The target is a DUF4280 domain-containing protein from Actinomycetes, where DUF marks a domain of unknown function; the chain used here may be only one domain of it. The binder is a nanobody, a single antibody domain that grips its target mainly through three loops, CDR1, CDR2 and CDR3. Every structure and every effect on binding described here is computed, and none has been measured. Residues are numbered sequentially along each chain as shown.

Target sequence: MPRVLTEGAVLQCSHGGQTRLTAGAPTVTVQGHGVVTAGAEVGFRFGAADLPVPGMLTPCPIRTPDGSSPLPCTIAAPATPAGLATKLTVGGKPVLLDTATGTTVSSPAPGTWSVADPGQSTLEAI

Starting nanobody: QVQLVESGGGLVQAGGSLRLSCAASERTSSFNSLGWFRQAPGKEREFVAAILWEYGYTDYADSVKGRFTISRDNNKNTISLQMNSLKPEDTAVYYCAAARYGGGMGYEKYYTHWGQGTQVTVSS

Computed backbone of the complex, before any changes:
């Protein structure tokens, strides 16, 4: 069964960037970490070595076509429905699962993202 | 340092409308999202609505969907909150807030800059 995402979950882009979610819902926690709901992934920035973000573990290497500026992946659209729980909501929103995936704004073409670590080991859902 | 200034609060009858505005002191391409939170007396501050600045994606709390609309004006570094079909339960101090990094437009912890708040009171 898929595992529920919490604060501390690690997202990974198709270019090898990895960055941790640094917040979750304050009202429902697993092992002291807030559960993450649909929409929490939107706005997520992976960061670059010369443009770091809080929670960055591995920078996204993407740069502009001439190489002059960093252009790391950003999530600007919601996760696909397959990564959302159908039987578990928090605050009226489905929780995110470790099967979550979607697209990133990237160059020269859109990238993708997925969950490298859900951030907790005990709670599963459908 | 970015400063956020709210305006447009006031007293309104149930069923009425009100428009809040929030001006940011400077445009910042590093801002990820701007949004509105509210706090009623004796309650925790809660998410109302947010907009992903560069890409225009919006999100709303369930309690306000279909009644409230967040919008942005890129030229003036402002966001607005159009509040229709107001209910007494919407009575609160409304705060404008901005987040520089991360995701989770609805999660208060991402928001690092806050306005002073503007009171909205909805009478029955």

The site on the target is built from loops, rich in small and nonpolar residues, with a few charges set among them. In the starting model, binder residue N32 in CDR1 meets target residues G43 and R45. In CDR2, L52, Y55 and Y57 cover a patch formed by target V42, G43, A76, P78 and V105, while D59 pairs with the positive charge of target K93. CDR3 does the rest: Y101 rests on V53 and P54, Y107 and Y110 sit around A23, and K109 reaches the negative charge of E7. This starting nanobody is the first template, and a mutant replaces it only when its predicted binding is better.

The first mutant combines F to N at position 31 with Y to D at position 107. F31, in CDR1, has no steady contact with the target. Y107, in CDR3, packs against target A23, G24, A25 and A40 and hydrogen-bonds to T37, including its backbone. The outcome for binding is predicted to be a decline, and a large one, so the template stays. The model no longer places the binder reliably, so no new contacts can be read. Aspartate has neither the ring nor the hydroxyl of tyrosine, which probably matters here, though F31N may contribute.

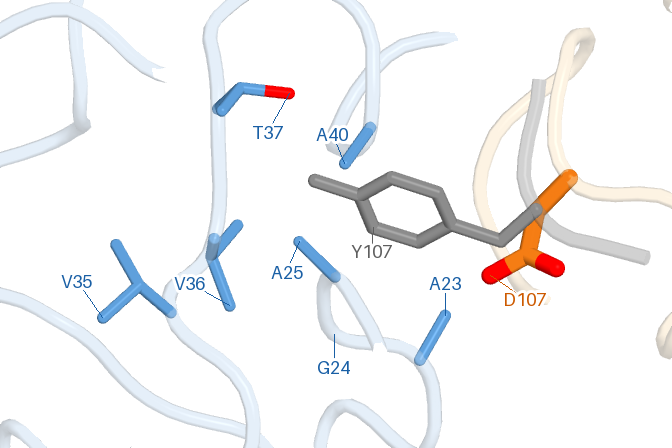
Y107D in the binder, with the old side chain in gray, the new one in orange, and target residues including A23, T37 and A40 in blue. Throughout, dashed lines are the polar contacts of just the one model drawn; only those that persist from model to model count as bonds in the text.

The next mutant carries N to F at position 32, Y to M at position 55 and G to L at position 106. N32 hydrogen-bonds to R45 and to the backbone of G43, and also packs on R45; Y55 packs on A76 and V105; G106, in CDR3, touches nothing steadily. Together the three mutations are expected to lower affinity for the target, and the template is kept. F32 still packs on R45 but makes no hydrogen bonds, M55 covers T74 and A76, and L106 lies against G39 and K93. A nonpolar leucine is perhaps a poor partner for charged K93, but the three effects cannot be separated.

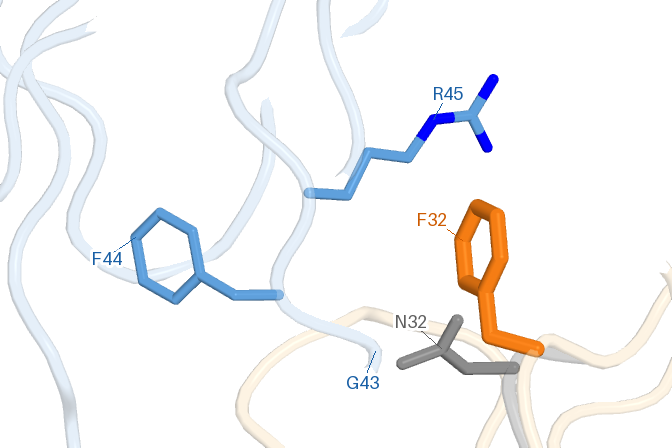
N32F in the binder, beside target residues G43, F44 and R45.

Position 32 changes again in a mutant that pairs N to W there with Y to D at position 110. N32 has the contacts with G43 and R45 already described, while Y110, near the end of CDR3, packs on T22 and A23 and hydrogen-bonds to their backbones. Predicted binding deteriorates sharply versus the template, which is retained. The modelled complex loses any dependable arrangement. Aspartate may be unwelcome at 110 because it brings a charge to the side of nonpolar A23, but the larger tryptophan could equally be at fault.

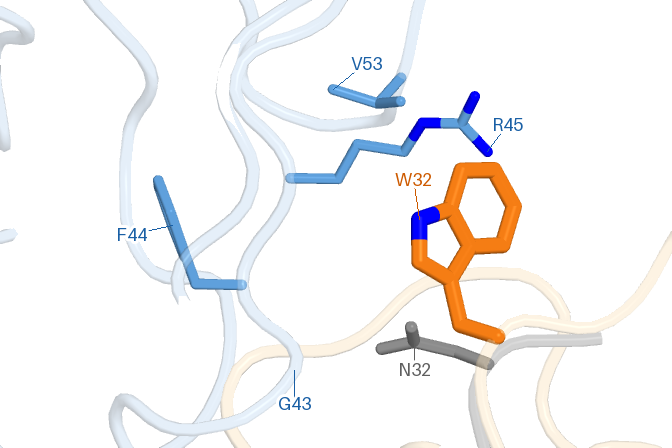
N32W in the binder, beside target residues G43, F44, R45 and V53.

Another mutant has D to G at position 59 and Y to S at position 101. D59, in CDR2, forms a salt bridge with K93, and Y101, in CDR3, packs on V53 and P54. Put simply, this pair is predicted to make the binder stick to the target much less tightly, and the template is unchanged. No trustworthy placement remains from which to read contacts. Serine lacks the aromatic ring that tyrosine lays on V53 and P54, a likely part of the loss, though the missing charge at 59 is not ruled out.

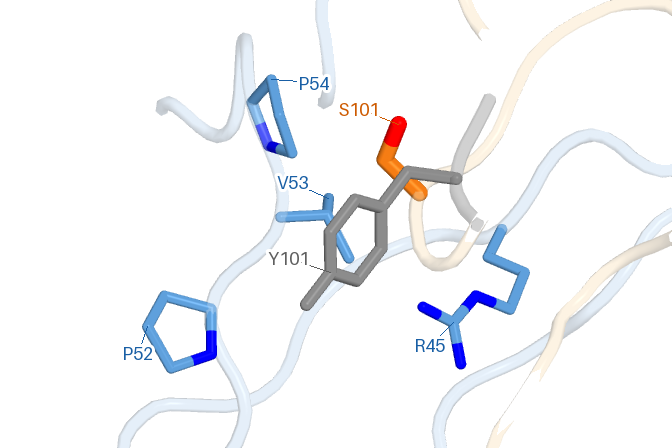
Y101S in the binder, beside target residues R45, P52, V53 and P54.

A further mutant joins N to S at position 32, L to F at position 52 and Y to M at position 55. N32 bonds to G43 and R45, L52 packs on G43 and A76, and Y55 packs on A76 and V105. Predicted affinity for this variant goes down, and the template holds its place. F52 keeps its old contacts and adds V42, and M55 keeps both of its own, but S32 only grazes G43. The weak point therefore seems to be position 32, where serine is probably too small to cover R45.

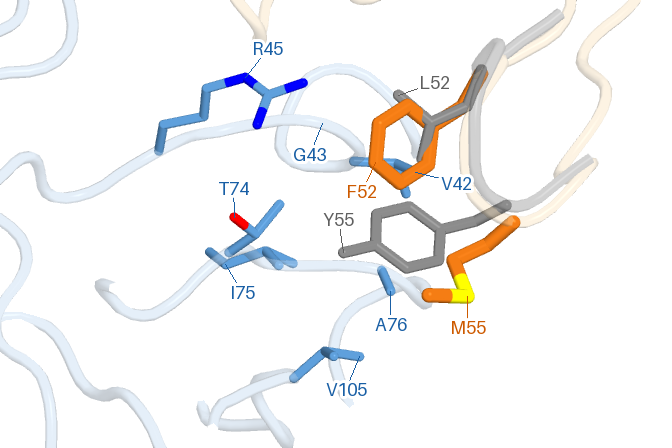
L52F and Y55M in the binder, beside target residues including V42, G43, A76 and V105.

The following mutant has S to E at position 29, R to K at position 100 and G to I at position 104. S29 makes no steady contact, R100 lightly brushes R45, and G104 shares a backbone-to-backbone hydrogen bond with A40. Binding is predicted to worsen greatly, so nothing is carried forward. The model cannot settle on how the two proteins meet. Isoleucine puts a bulky side chain where glycine has none, close to the target's backbone, and this may crowd the loop; the other two mutations remain possible causes.

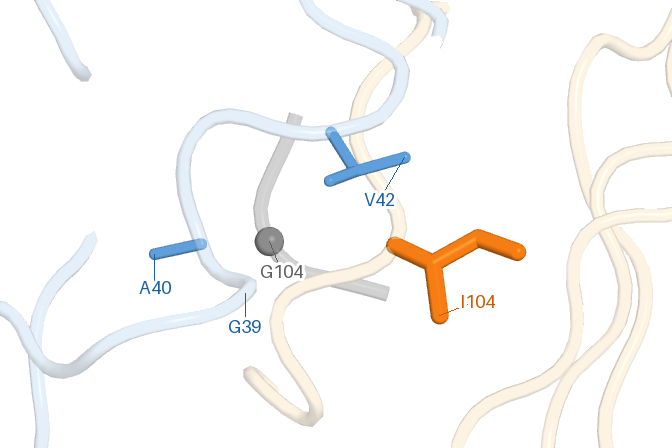
G104I in the binder, laid onto the earlier design's pose, beside target residues G39, A40 and V42.

Next come Y to F at position 57, R to P at position 100 and G to N at position 103. Y57 packs on V42 and P78, R100 brushes R45, and G103 lies lightly against A40, V42, G43 and F44. The outcome for binding is predicted to be a steep decline, and the template survives. Again there is no reliable arrangement to inspect. Phenylalanine keeps the ring of tyrosine, so Y57F is not an obvious culprit; an added side chain at 103, close to the target, is one plausible cause.

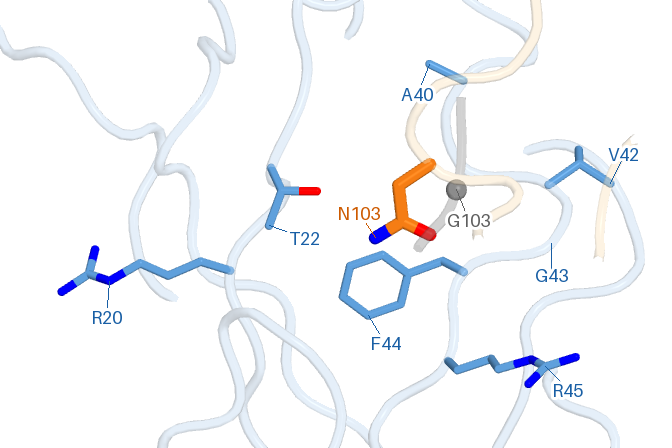
G103N in the binder, beside target residues including A40, V42, G43 and F44.

One mutant brings together N to F at position 32, Y to M at position 55 and Y to P at position 110. In the template, N32 bonds to G43 and R45, Y55 packs on A76 and V105, and Y110 both packs on and bonds to T22 and A23. The three mutations are expected to raise affinity for the target, and all three pass into a new template. F32 packs on G43 and R45, M55 on A76, and P110 on A23, while L52 loses its contact with G43. These contacts are fewer than before, so they do not explain the gain. N32F and Y55M also occur together in the weaker mutant with G106L, which shows that their value depends on what accompanies them.

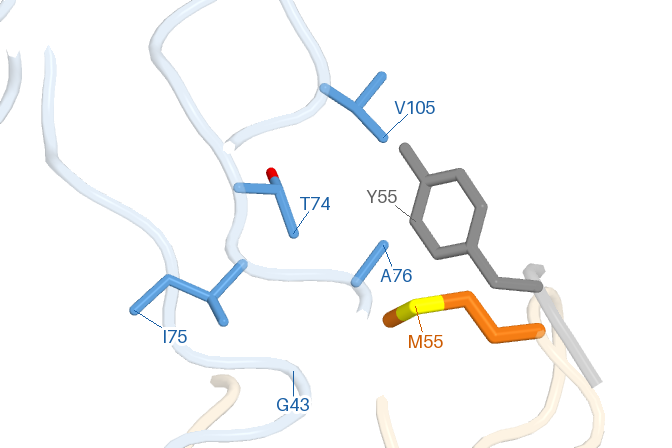
Y55M in the binder, beside target residues G43, T74, I75, A76 and V105.

On this template, a mutant takes Y to M at position 101, G to H at position 104 and P to M at position 110. Y101 packs on V53 and P54, G104 holds its backbone bond to A40, and P110 packs on A23. Predicted binding falls far below that of the template, which stays. The binder has no dependable seat on the target. Methionine at 101 is nonpolar and fairly large but not aromatic, so the ring itself may matter there, although the other two changes cloud the picture.

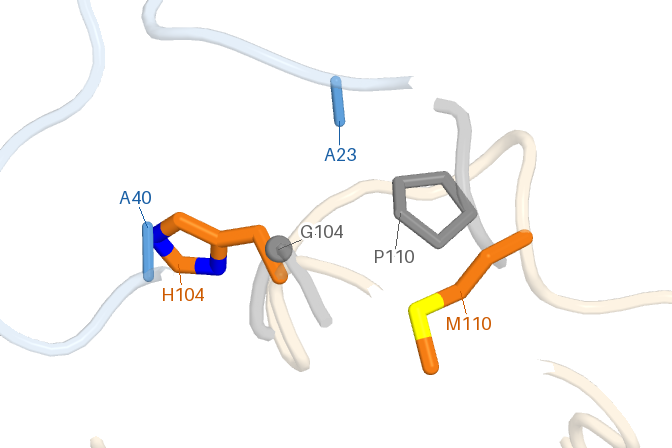
G104H and P110M in the binder, beside target residues A23 and A40.

Another mutant sets F to T at position 32, Y to N at position 107 and K to N at position 109. F32 packs on G43 and R45; Y107 packs around A23 and A40 and bonds to T37; K109 forms a salt bridge with E7, bonds to the backbone of T22 and packs on A23. Put simply, this trio is predicted to make the nanobody hold the target far less tightly, and the template is kept. No consistent complex emerges. Asparagine at 109 has no charge with which to answer E7, a probable cost, but all three positions lose a side chain with contacts.

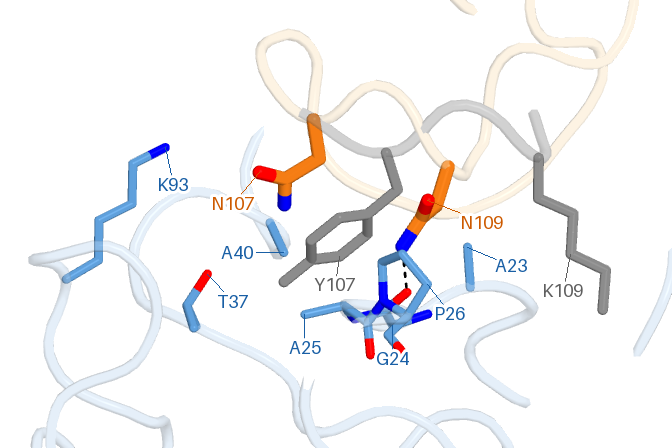
Y107N and K109N in the binder, beside target residues including A23, T37, A40 and K93.

In the next mutant, F becomes L at position 32, G becomes V at position 103 and Y becomes W at position 107. F32 packs on G43 and R45, G103 lies lightly against A40 and its neighbors, and Y107 has its packing and its bonds to T37. Predicted affinity drops heavily, and the template stands. The model finds no stable fit. Tryptophan keeps an aromatic ring at 107 but lacks the tyrosine hydroxyl, so both features may be needed there; V103 and L32 leave the point unproven.

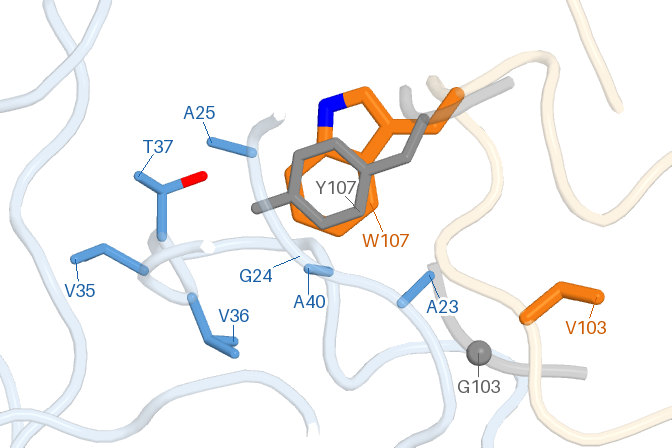
Y107W and G103V in the binder, beside target residues including A23, T37 and A40.

A related mutant has F to Y at position 32, M to L at position 55 and G to L at position 103. F32 packs on G43 and R45, M55 on A76, and G103 barely meets the target. Binding is predicted to worsen greatly, and the template remains. This time the contacts can be read. Y32 keeps its packing and gains a hydrogen bond to the backbone of G43, L55 still covers A76, and L103 packs on L21 and A40. However, G104 loses its bond to A40, and K109 loses its contacts with T22 and A23. The bulk of L103 may disturb its own loop.

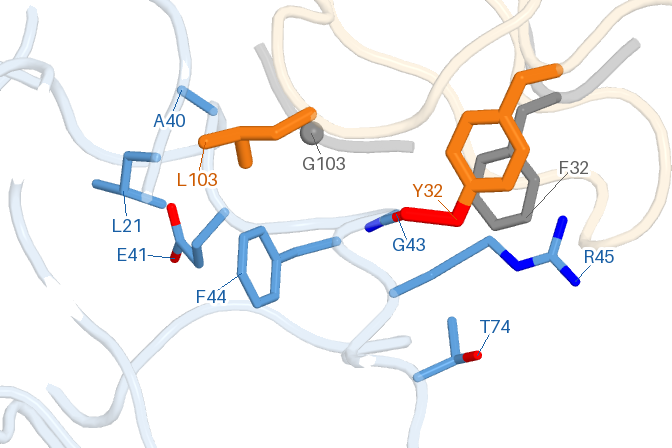
G103L and F32Y in the binder, beside target residues including L21, A40, G43 and R45.

Two CDR3 residues without steady contacts change in the following mutant: A to G at position 99 and G to L at position 106. The outcome for binding is predicted to be an improvement, and both mutations join the template. G99 still touches nothing steadily, but L106 packs on A40, a match of nonpolar surfaces that may help. Elsewhere F32 gains T74, L52 exchanges V42 for G43, Y57 gains A76, and M55 leaves A76. D59 loses its salt bridge with K93, so that bond is not essential to the predicted gain. The share owed to A99G is unknown.

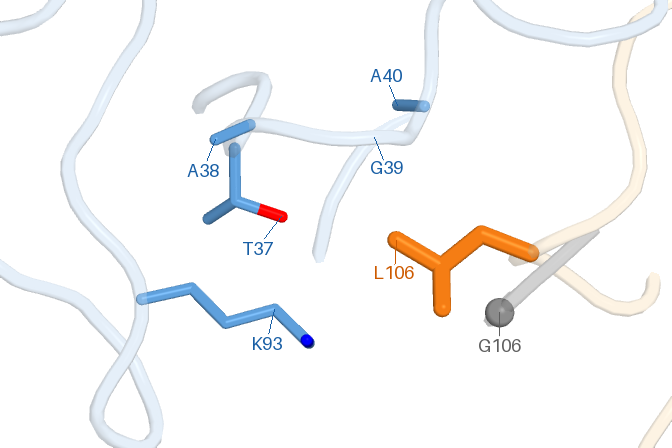
G106L in the binder, beside target residues T37, A38, G39, A40 and K93.

From this template, a mutant changes M to E at position 55 and L to T at position 106. M55 now packs on T74 and V105, and L106 on A40. The pair is expected to lower affinity for the target substantially, so the template is retained. E55 packs on A76, T106 reaches nothing steadily, F32 loses G43 and T74, and Y57 loses A76. Glutamate's charge probably suits this largely nonpolar patch badly, while the loss of L106 may add to the damage.

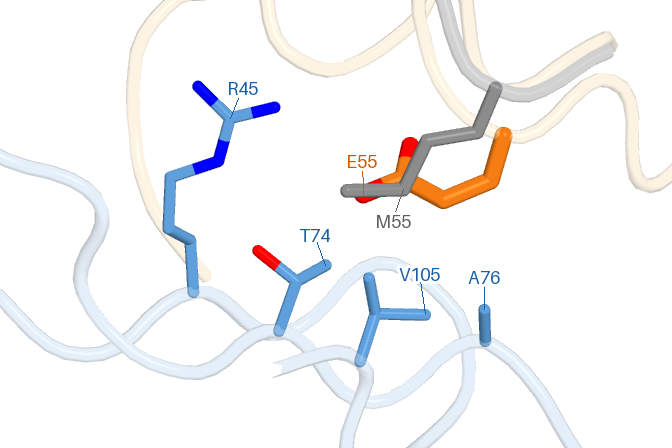
M55E in the binder, beside target residues R45, T74, A76 and V105.

A mutant with Y to T at position 57, Y to R at position 101 and G to K at position 104 is also tested. Y57 packs on A76; Y101 packs on V53 and P54 while its backbone bonds to R45; G104 shares a backbone-to-backbone bond with G43. Predicted binding deteriorates severely versus the template, which is unchanged. The modelled partners no longer meet in a dependable way. Arginine at 101 gives up the aromatic ring and adds positive charge near R45, a likely handicap, but no single mutation can be blamed.

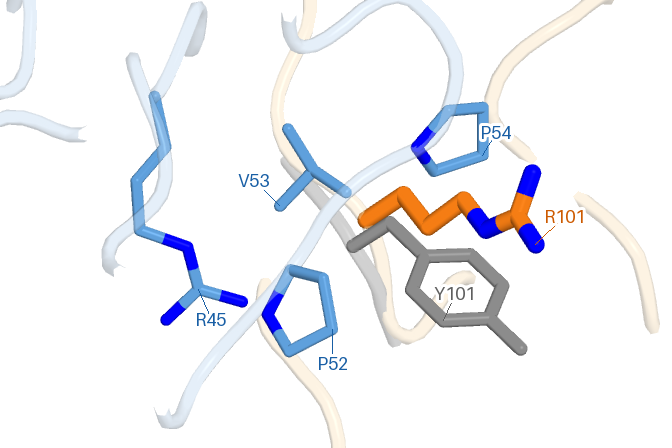
Y101R in the binder, laid onto the earlier design's pose, beside target residues R45, P52, V53 and P54.

The best design overall is the template that carries N32F, Y55M, A99G, G106L and Y110P. It is predicted to bind better than the starting nanobody, and its interface is modelled with moderate confidence. In it, D62, from the framework, forms the salt bridge with target K93.

Final nanobody: QVQLVESGGGLVQAGGSLRLSCAASERTSSFFSLGWFRQAPGKEREFVAAILWEMGYTDYADSVKGRFTISRDNNKNTISLQMNSLKPEDTAVYYCAAGRYGGGMLYEKPYTHWGQGTQVTVSS

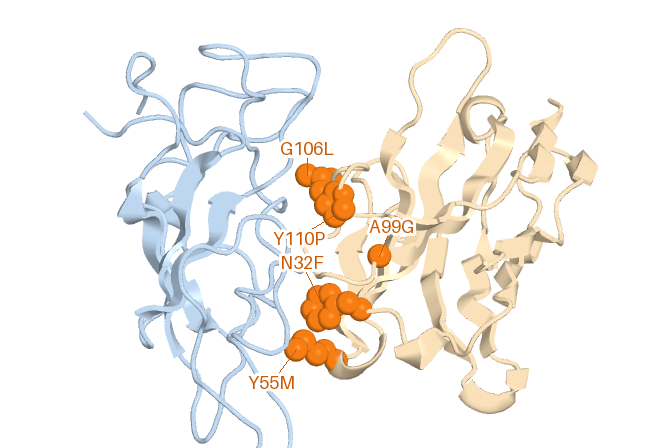
The whole final complex, with the target in pale blue, the binder in pale orange, and the side chains that differ from the start as orange spheres.

What this target wants, as far as the predictions show, is a mostly nonpolar surface with a few well-placed polar groups. They favor tyrosine at 107, where ring and hydroxyl serve A23, A40 and T37, and tyrosine at 101, whose ring covers V53 and P54. Every replacement tried at either position is predicted to weaken binding badly, though always alongside other mutations. Lysine at 109 suits the negative charge of E7. Phenylalanine at 32, over G43 and R45, and methionine at 55, near T74 and V105, belong to the best design, yet they also appear in a weaker one, so they need the right company. Leucine at 106 likewise helps only in some settings, and seems best when it meets A40. Proline at 110 is favored over tyrosine in the one combination that tests it, for reasons the contacts leave open. The predictions advise against side chains larger than glycine at 103 and 104, against charge at 55 and 110, and against relying on the bond between D59 and K93. Most of these lessons come from mutations made together, so each is best treated as a lead for single-mutation tests.